# Minibinder design against a cyclin N-terminal domain-containing protein

The target was a cyclin N-terminal domain-containing protein from a viral metagenome.

Target sequence: MAYSSVTKFIDYINSISVNEKIIINASNSRVKSLICMHKPQISINDYLRRIFKSEIIDVQNYDAIILHTVNLLHYLKTKGIYLNPYSSHRILSTLIMLSSKIIEEYPHSNWYWSLLCGVSLQDINIMERSMMHLLEHNLHIVISQKQALNIYKSIY

Starting minibinder sequence: SADDLALYIRAFYLMKRAVASVKDPKMRRELRRLKNKAFIRYFAGDFENKEKIQLEALKIIEPLVKNGEMKSPISLKEVKKLIKKIEKAMKKQ

A model of the two together, with the target as the first chain:
Amino acid sequence: MAYSSVTKFIDYINSISVNEKIIINASNSRVKSLICMHKPQISINDYLRRIFKSEIIDVQNYDAIILHTVNLLHYLKTKGIYLNPYSSHRILSTLIMLSSKIIEEYPHSNWYWSLLCGVSLQDINIMERSMMHLLEHNLHIVISQKQALNIYKSIY
Amino acid sequence: SADDLALYIRAFYLMKRAVASVKDPKMRRELRRLKNKAFIRYFAGDFENKEKIQLEALKIIEPLVKNGEMKSPISLKEVKKLIKKIEKAMKKQ
Repeated sequence: MAYSSVTKFIDYINSISVNEKIIINASNSRVKSLICMHKPQISINDYLRRIFKSEIIDVQNYDAIILHTVNLLHYLKTKGIYLNPYSSHRILSTLIMLSSKIIEEYPHSNWYWSLLCGVSLQDINIMERSMMHLLEHNLHIVISQKQALNIYKSIY
Repeated sequence: SADDLALYIRAFYLMKRAVASVKDPKMRRELRRLKNKAFIRYFAGDFENKEKIQLEALKIIEPLVKNGEMKSPISLKEVKKLIKKIEKAMKKQ
């Protein structure tokens, strides 16, 4: 069921979000837009549930978007960019938005994403450009068969 | 391999275009189901079933392209070539 997939994704995020490692080059302007100055009041769990409950993403596309998001997150980890309480909201919302643009047949505008994410349109656009740079302008980053299976097993 | 990924990506985008352009809601839901099922089989490491599912979807799409019933980013000849390449990849397994 769709709620089962979101719960599995949230459980996965929690399993990796206790990592206290500092994002490499925290003064890097491309990373800075993906870090909150203050710890967000909303938990990452409630934030992710809000995103998926919003209908911005078609229920039929949930699993594909979740797996692609985790694939991109894995790539960011190879670049030393990790989730922590100050980065998880912006990193995950941006990756989910970009994954939805690949997978959704009728993707929503950045304006709509900005309303959902609780940030200005200017901020969502900066976050998107920063993330695209970090992903080397490649949303189809290749991972090995072994890595793909490991990601799947980690979630499902 | 890089060739297998490229083949998968081409099939994925063709299926996405089909979902966006098909007018029959039942066919749209079925094509979306196949698109996502193949994607998920990739992450499950079940590449044989990924290719079977993509072929099932492409054989639905090919006559739609032939009859002009969908906006296709590639020609009918390219669709047929894509199908043959995926069939060849399946036989190597």

All structures and changes in binding described here were computed predictions, with nothing measured experimentally.

## Variant 1: p.Phe43Leu and p.Phe47Gly

With p.Phe43Leu and p.Phe47Gly, predicted binding was much stronger than for the starting design. In the binder's second helix, Phe43 had lain against target residues Leu67, Asn71, Ala148, Ile151 and Tyr152. The smaller Leu43 kept Leu67 and Asn71, gave up the others and picked up His68. In the third helix, Phe47 had touched the target's Gln145, whereas Gly47 made no lasting contact.

Elsewhere, the binder's Lys16 gained a hydrogen bond to the backbone of target Glu104, while its Asn36 and Phe39 settled against target Ala64 and Ile103, respectively. Binder Leu5 left target Val142, and binder Tyr42 lost its hydrogen bond to the backbone of target Ile143. Removing aromatic bulk may have let the helices seat better, although neither substitution was tested alone. Both were carried forward in the parent sequence, the best design up to that point.

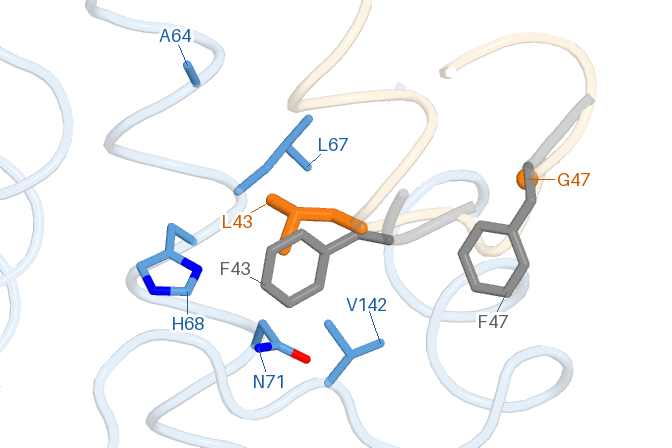
The p.Phe43Leu and p.Phe47Gly sites near target Ala64, Leu67, His68, Asn71 and Val142, with the old binder overlaid on the new pose, old side chains in gray, new ones in orange and target residues in blue. Only one of the repeated predictions is pictured each time, with dashes for its possible hydrogen bonds; the text follows the consensus of the predictions, so the two can differ.

## Variant 2: p.Phe12Val

The substitution p.Phe12Val was predicted to be strongly deleterious. From the binder's first helix, Phe12 had rested on the target's Ile102 and Ile103, but Val12 had no consistent partner. Valine is also hydrophobic, so the likely problem was reach: its short, branched side chain could not cover the isoleucines as the ring had. The parent sequence kept Phe12.

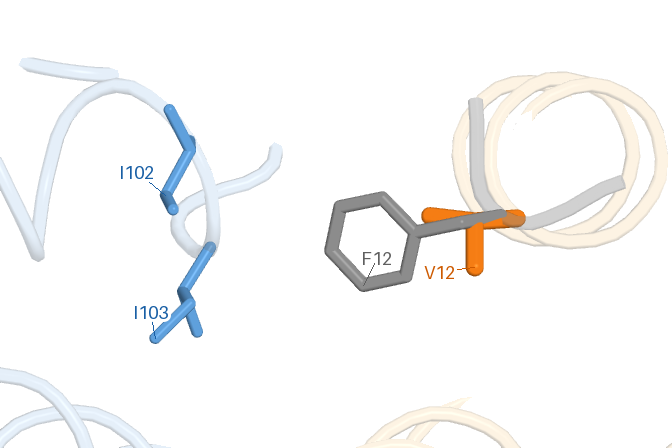
The p.Phe12Val site with target Ile102 and Ile103.

## Variant 3: p.Met15Ile

Predicted binding was stronger with p.Met15Ile. Neither methionine nor isoleucine at this position in the binder's first helix made a persistent contact with the target, so the contacts did not explain the gain. An indirect effect on the packing of the binder's own helices was one possibility. Ile15 joined Leu43 and Gly47 in the parent sequence.

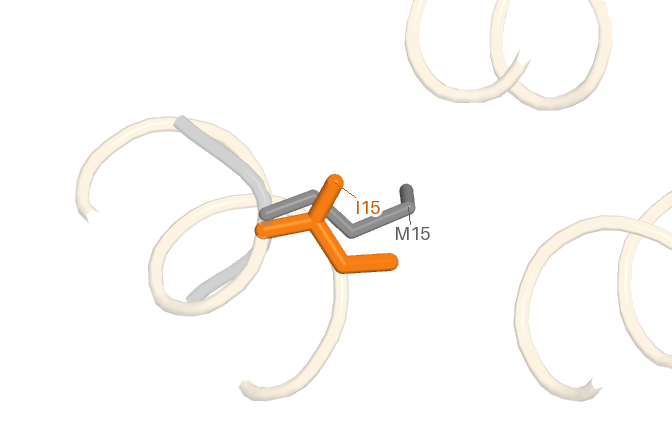
The p.Met15Ile site, with no target residue near enough to be drawn.

## Variant 4: p.Ile9Asp and p.Phe12Thr

Together, p.Ile9Asp and p.Phe12Thr gave weaker predicted binding. In the binder's first helix, Ile9 had leaned on target His140 and Phe12 on target Ile102, and neither replacement held its contact. The binder's Tyr13 also lost both its hydrogen bond to His140 and its packing against that residue.

Short polar side chains probably covered this patch poorly, but the loss could not be divided between the substitutions. Nor did the contacts explain why it was milder than that of p.Phe12Val, which had been made in an earlier parent sequence. Both substitutions were dropped.

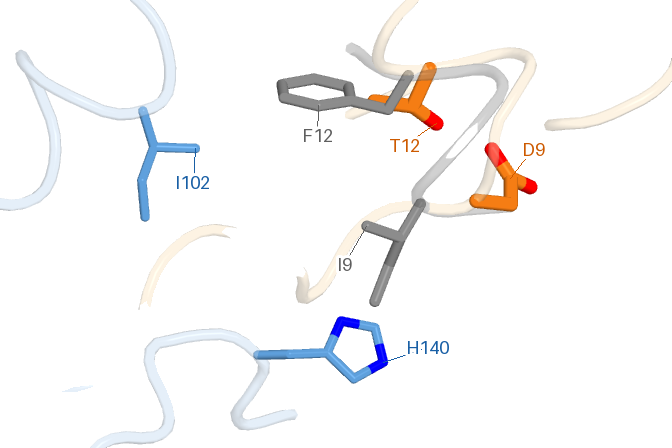
The p.Ile9Asp and p.Phe12Thr sites with target Ile102 and His140.

## Variant 5: p.Val19Thr

The effect of p.Val19Thr was predicted to be neutral. Thr19, in the binder's first helix, sat against target Glu105 just as Val19 had. New contacts appeared between binder Arg28 and target Tyr106, and between binder Arg32 and target Asn61, without a net benefit. Threonine has nearly the shape of valine, which suggested that the site could accept a hydroxyl group when size was preserved. Val19 was retained.

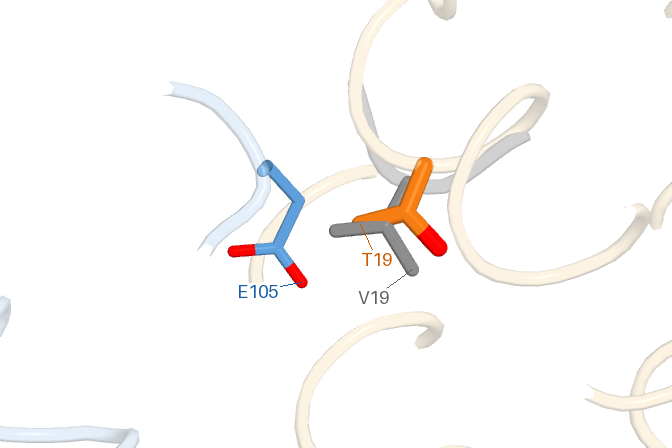
The p.Val19Thr site with target Glu105.

## Variant 6: p.Phe12His and p.Arg17Lys

Combining p.Phe12His with p.Arg17Lys left predicted binding about the same. In place of the packing of Phe12 on target Ile102, the binder's His12 formed a hydrogen bond to that residue's backbone. The binder's Tyr13 and Phe39 gained contact with Ile102, and its Lys16 with target Glu104. Position 17, also in the first helix, did not engage the target as either arginine or lysine.

Unlike valine and threonine, histidine still reached Ile102, consistent with a preference for a ring or a side chain of similar length at position 12. The parent sequence was unchanged.

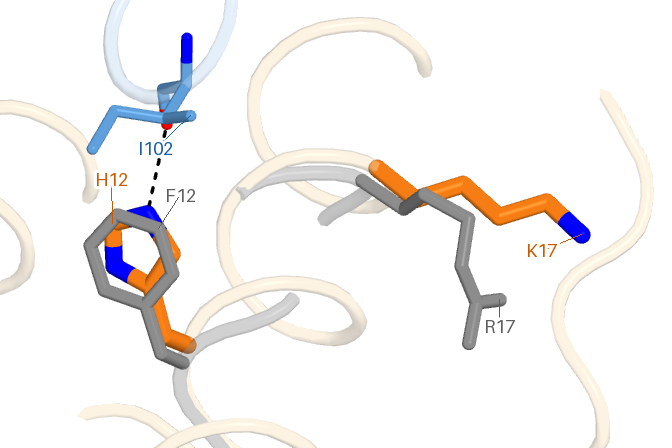
The p.Phe12His and p.Arg17Lys sites, with target Ile102.

## Variant 7: p.Gly45Asn and p.Ser72Lys

The pair p.Gly45Asn and p.Ser72Lys was predicted to be neutral. Gly45, in the loop after the binder's second helix, had only grazed target Gln145, and Asn45 made fuller contact with it. Binder position 72, in another loop, had no regular target partner before or after. The added contact with a flexible, polar side chain apparently contributed little, and neither substitution was kept.

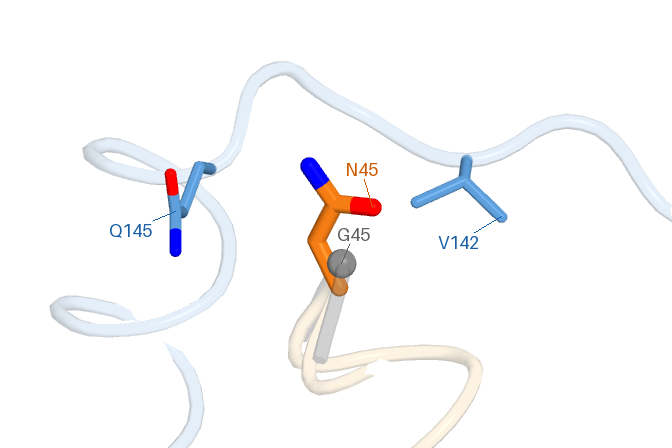
The p.Gly45Asn site with target Val142 and Gln145.

## Variant 8: p.Arg29Ala

Predicted binding was essentially unaffected by p.Arg29Ala. This residue in the binder's second helix formed a hydrogen bond to target Gln60 through its own backbone, and alanine preserved that bond. The long, charged side chain therefore seemed dispensable at the interface. With no gain from removing it, Arg29 stayed in the parent sequence.

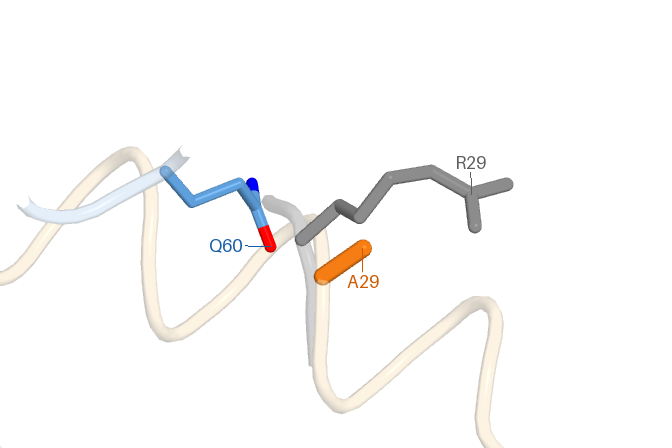
The p.Arg29Ala site with target Gln60.

## Variant 9: p.Gly45Asn

On its own, p.Gly45Asn was predicted to be neutral. Where the binder's loop glycine had merely brushed target Gln145, Asn45 lay against it and formed a hydrogen bond to it through the binder backbone. A hydrogen bond at an interface often just replaces one to water, which may explain why this one brought no benefit. Gly45 was retained.

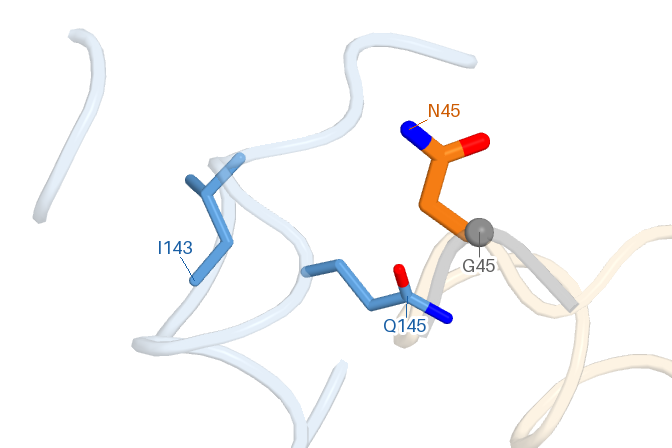
The p.Gly45Asn site with target Ile143 and Gln145.

## Variant 10: p.Phe39Met

Predicted binding became much weaker with p.Phe39Met. Phe39, in the binder's second helix, had packed against the target's His68 and Ile103. The methionine variant could not be placed reliably on the target, so its contacts were unknown. A flexible chain probably could not replace the broad, rigid ring that bridged these residues, despite also being hydrophobic. The substitution was discarded.

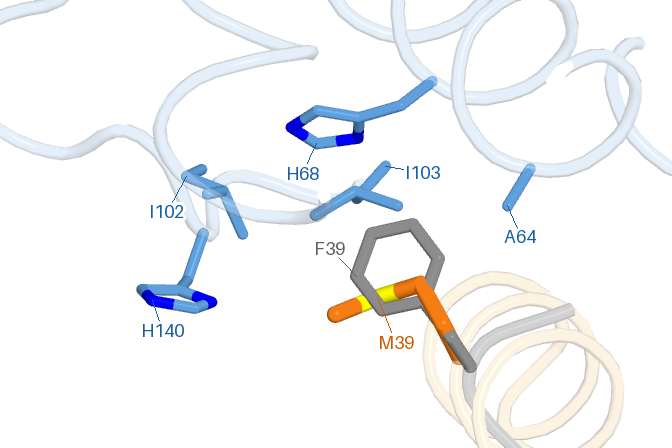
The p.Phe39Met variant overlaid on the earlier design's pose, with target Ala64, His68, Ile102, Ile103 and His140.

## Variant 11: p.Glu87Lys

The charge reversal p.Glu87Lys made no appreciable difference to predicted binding. Position 87, in the binder's fourth helix, had no sustained contact with the target in either form, which probably accounted for its tolerance. The parent sequence kept Glu87.

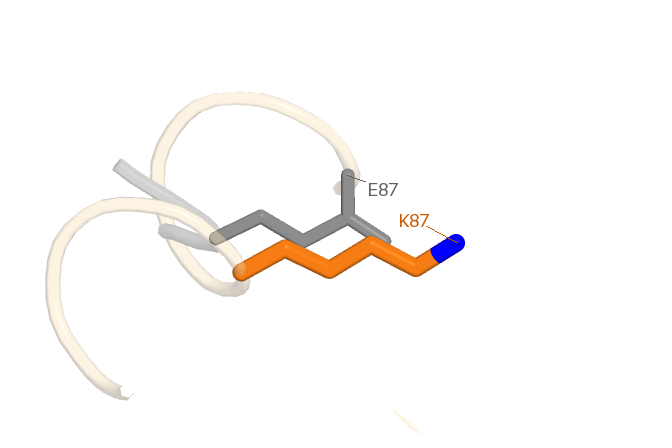
The p.Glu87Lys site, with no target residue within drawing distance.

## Variant 12: p.Asp3Glu and p.Lys88Glu

A variant carrying p.Asp3Glu and p.Lys88Glu was also predicted to be neutral. The first substitution lengthened an acidic side chain in the binder's first helix, and the second reversed a charge in its fourth. Neither position engaged the target before or after, so there was probably little for them to disturb. Neither was carried forward.

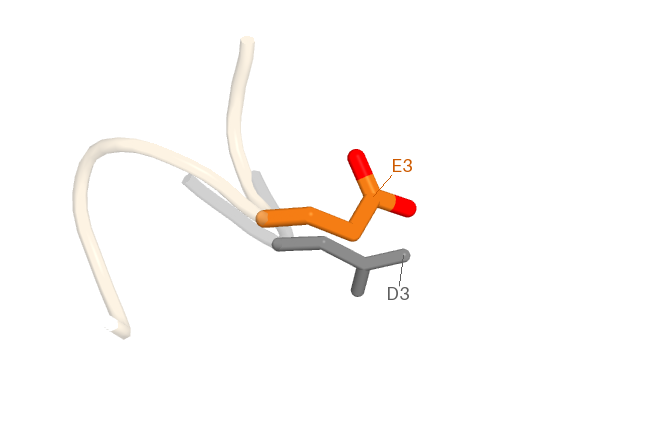
The p.Asp3Glu site, with no target residue close enough to be shown.

## Variant 13: p.Leu43Ala and p.Ala44Pro

The combination of p.Leu43Ala and p.Ala44Pro was predicted to be highly deleterious. At the end of the binder's second helix, Leu43 had fitted against target Leu67, His68 and Asn71, while Ala44 had only skimmed target Gln145. No trustworthy model of the complex emerged for the variant.

Alanine removes most of the leucine side chain, and proline lacks the backbone amide hydrogen used in helical bonding. Lost packing, a distorted helix or both could have been responsible. The parent sequence remained as it was.

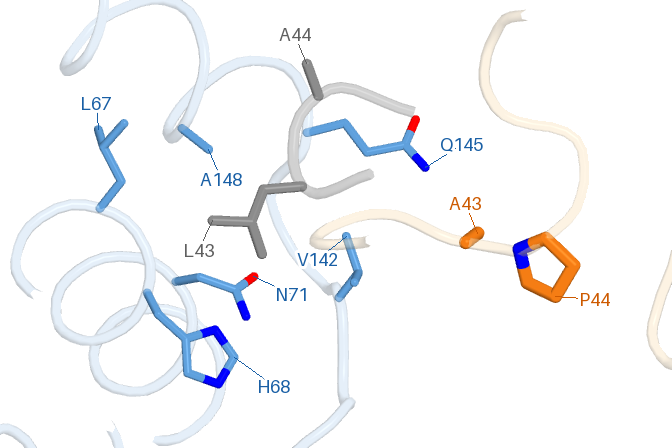
The p.Leu43Ala and p.Ala44Pro variant superimposed on the earlier design's pose, with target Leu67, His68, Asn71, Val142, Gln145 and Ala148.

## Variant 14: p.Lys16Arg

With p.Lys16Arg, predicted binding was comparable to that of the parent sequence. Lys16, in the binder's first helix, had formed hydrogen bonds to the backbone of target Lys101, Ile102 and Glu104, and had lain along Ile102 and Glu105. Arg16 kept all of these except the bond to Glu104. Both side chains are long, positively charged hydrogen bond donors, so either appeared to suit this run of backbone carbonyls. Lys16 was retained.

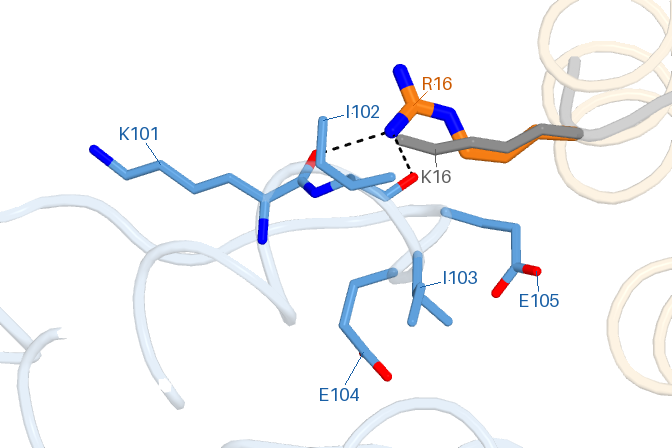
The p.Lys16Arg site with target Lys101, Ile102, Ile103, Glu104 and Glu105.

## Variant 15: p.Ile40Val and p.Leu43Thr

Much weaker binding was predicted for p.Ile40Val with p.Leu43Thr, both in the binder's second helix. Val40 still touched target Ala64, Leu67 and Tyr152 but lost the contact that Ile40 had made with Asp63. Thr43 kept target Leu67 and Asn71 but no longer reached His68. A new hydrogen bond between the backbones of binder Ala44 and target Leu149 did not compensate.

Both replacements are smaller and favor helices less than the residues they replaced, so looser packing or a less stable helix was plausible. Their separate effects were unresolved, and both were dropped.

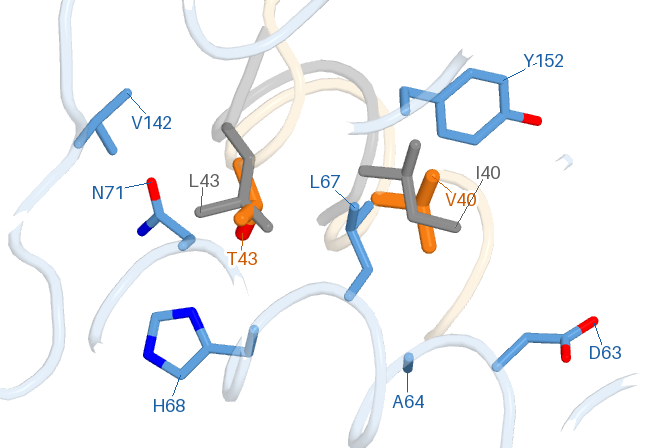
The p.Ile40Val and p.Leu43Thr sites with target Asp63, Ala64, Leu67, His68, Asn71, Val142 and Tyr152.

## Variant 16: p.Val19Ile

Predicted binding was far weaker with p.Val19Ile. Val19, in the binder's first helix, had rested against target Glu105, but the isoleucine variant gave no dependable binding arrangement. Since threonine had been tolerated, the extra carbon may have crowded a site suited to valine-sized residues, although no clash could be confirmed. Val19 stayed.

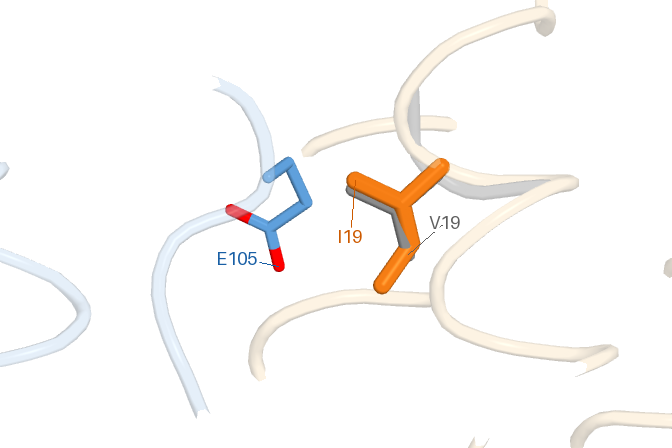
The p.Val19Ile variant overlaid on the earlier design's pose, with target Glu105.

## Final design

The best design was variant 3, which carried p.Met15Ile, p.Phe43Leu and p.Phe47Gly. Its interface was modelled with confidence, and its predicted binding was much stronger than that of the starting design.

Final sequence: SADDLALYIRAFYLIKRAVASVKDPKMRRELRRLKNKAFIRYLAGDGENKEKIQLEALKIIEPLVKNGEMKSPISLKEVKKLIKKIEKAMKKQ

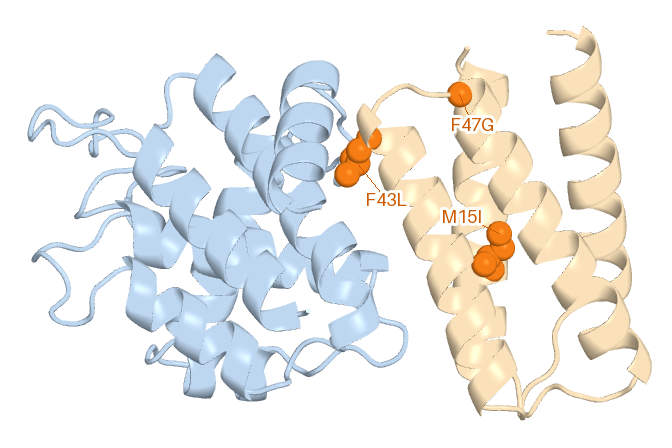
The whole final complex, with the target in pale blue, the binder in pale orange and the side chains that differ from the start as orange spheres.

## What the predictions favored for this target

The modelled interface rested on the binder's first two helices. In the second, the predictions favored an aromatic ring at position 39 against target His68 and Ile103, and medium-sized aliphatic side chains at 40 and 43 around target Leu67. Leu43 came with Gly47 in place of another phenylalanine, and that benefit belonged to the pair.

In the first helix, they favored a ring at position 12 (phenylalanine or histidine) beside target Ile102, a long cationic donor at 16 for the adjacent target backbone, and a valine-sized residue at 19 against target Glu105. Binder Ile9 and Tyr13 covered target His140, and isoleucine was preferred to methionine at 15 despite making no steady contact.

The best design also held polar contacts that were never tested by substitution. Binder Arg32 formed salt bridges with target Asp58 and Glu105, and binder Lys35 with Glu105. Binder Asn36 formed hydrogen bonds to target Asn61 and the Gln60 backbone, and binder Tyr42 to the backbone of target His140.

The predictions argued against short branched residues at binder position 12, isoleucine at 19 and methionine at 39. They also disfavored shrinking Leu43 together with either valine at 40 or proline at 44. Extra contact with target Gln145 and charge reversals in the binder's fourth helix offered no predicted gain.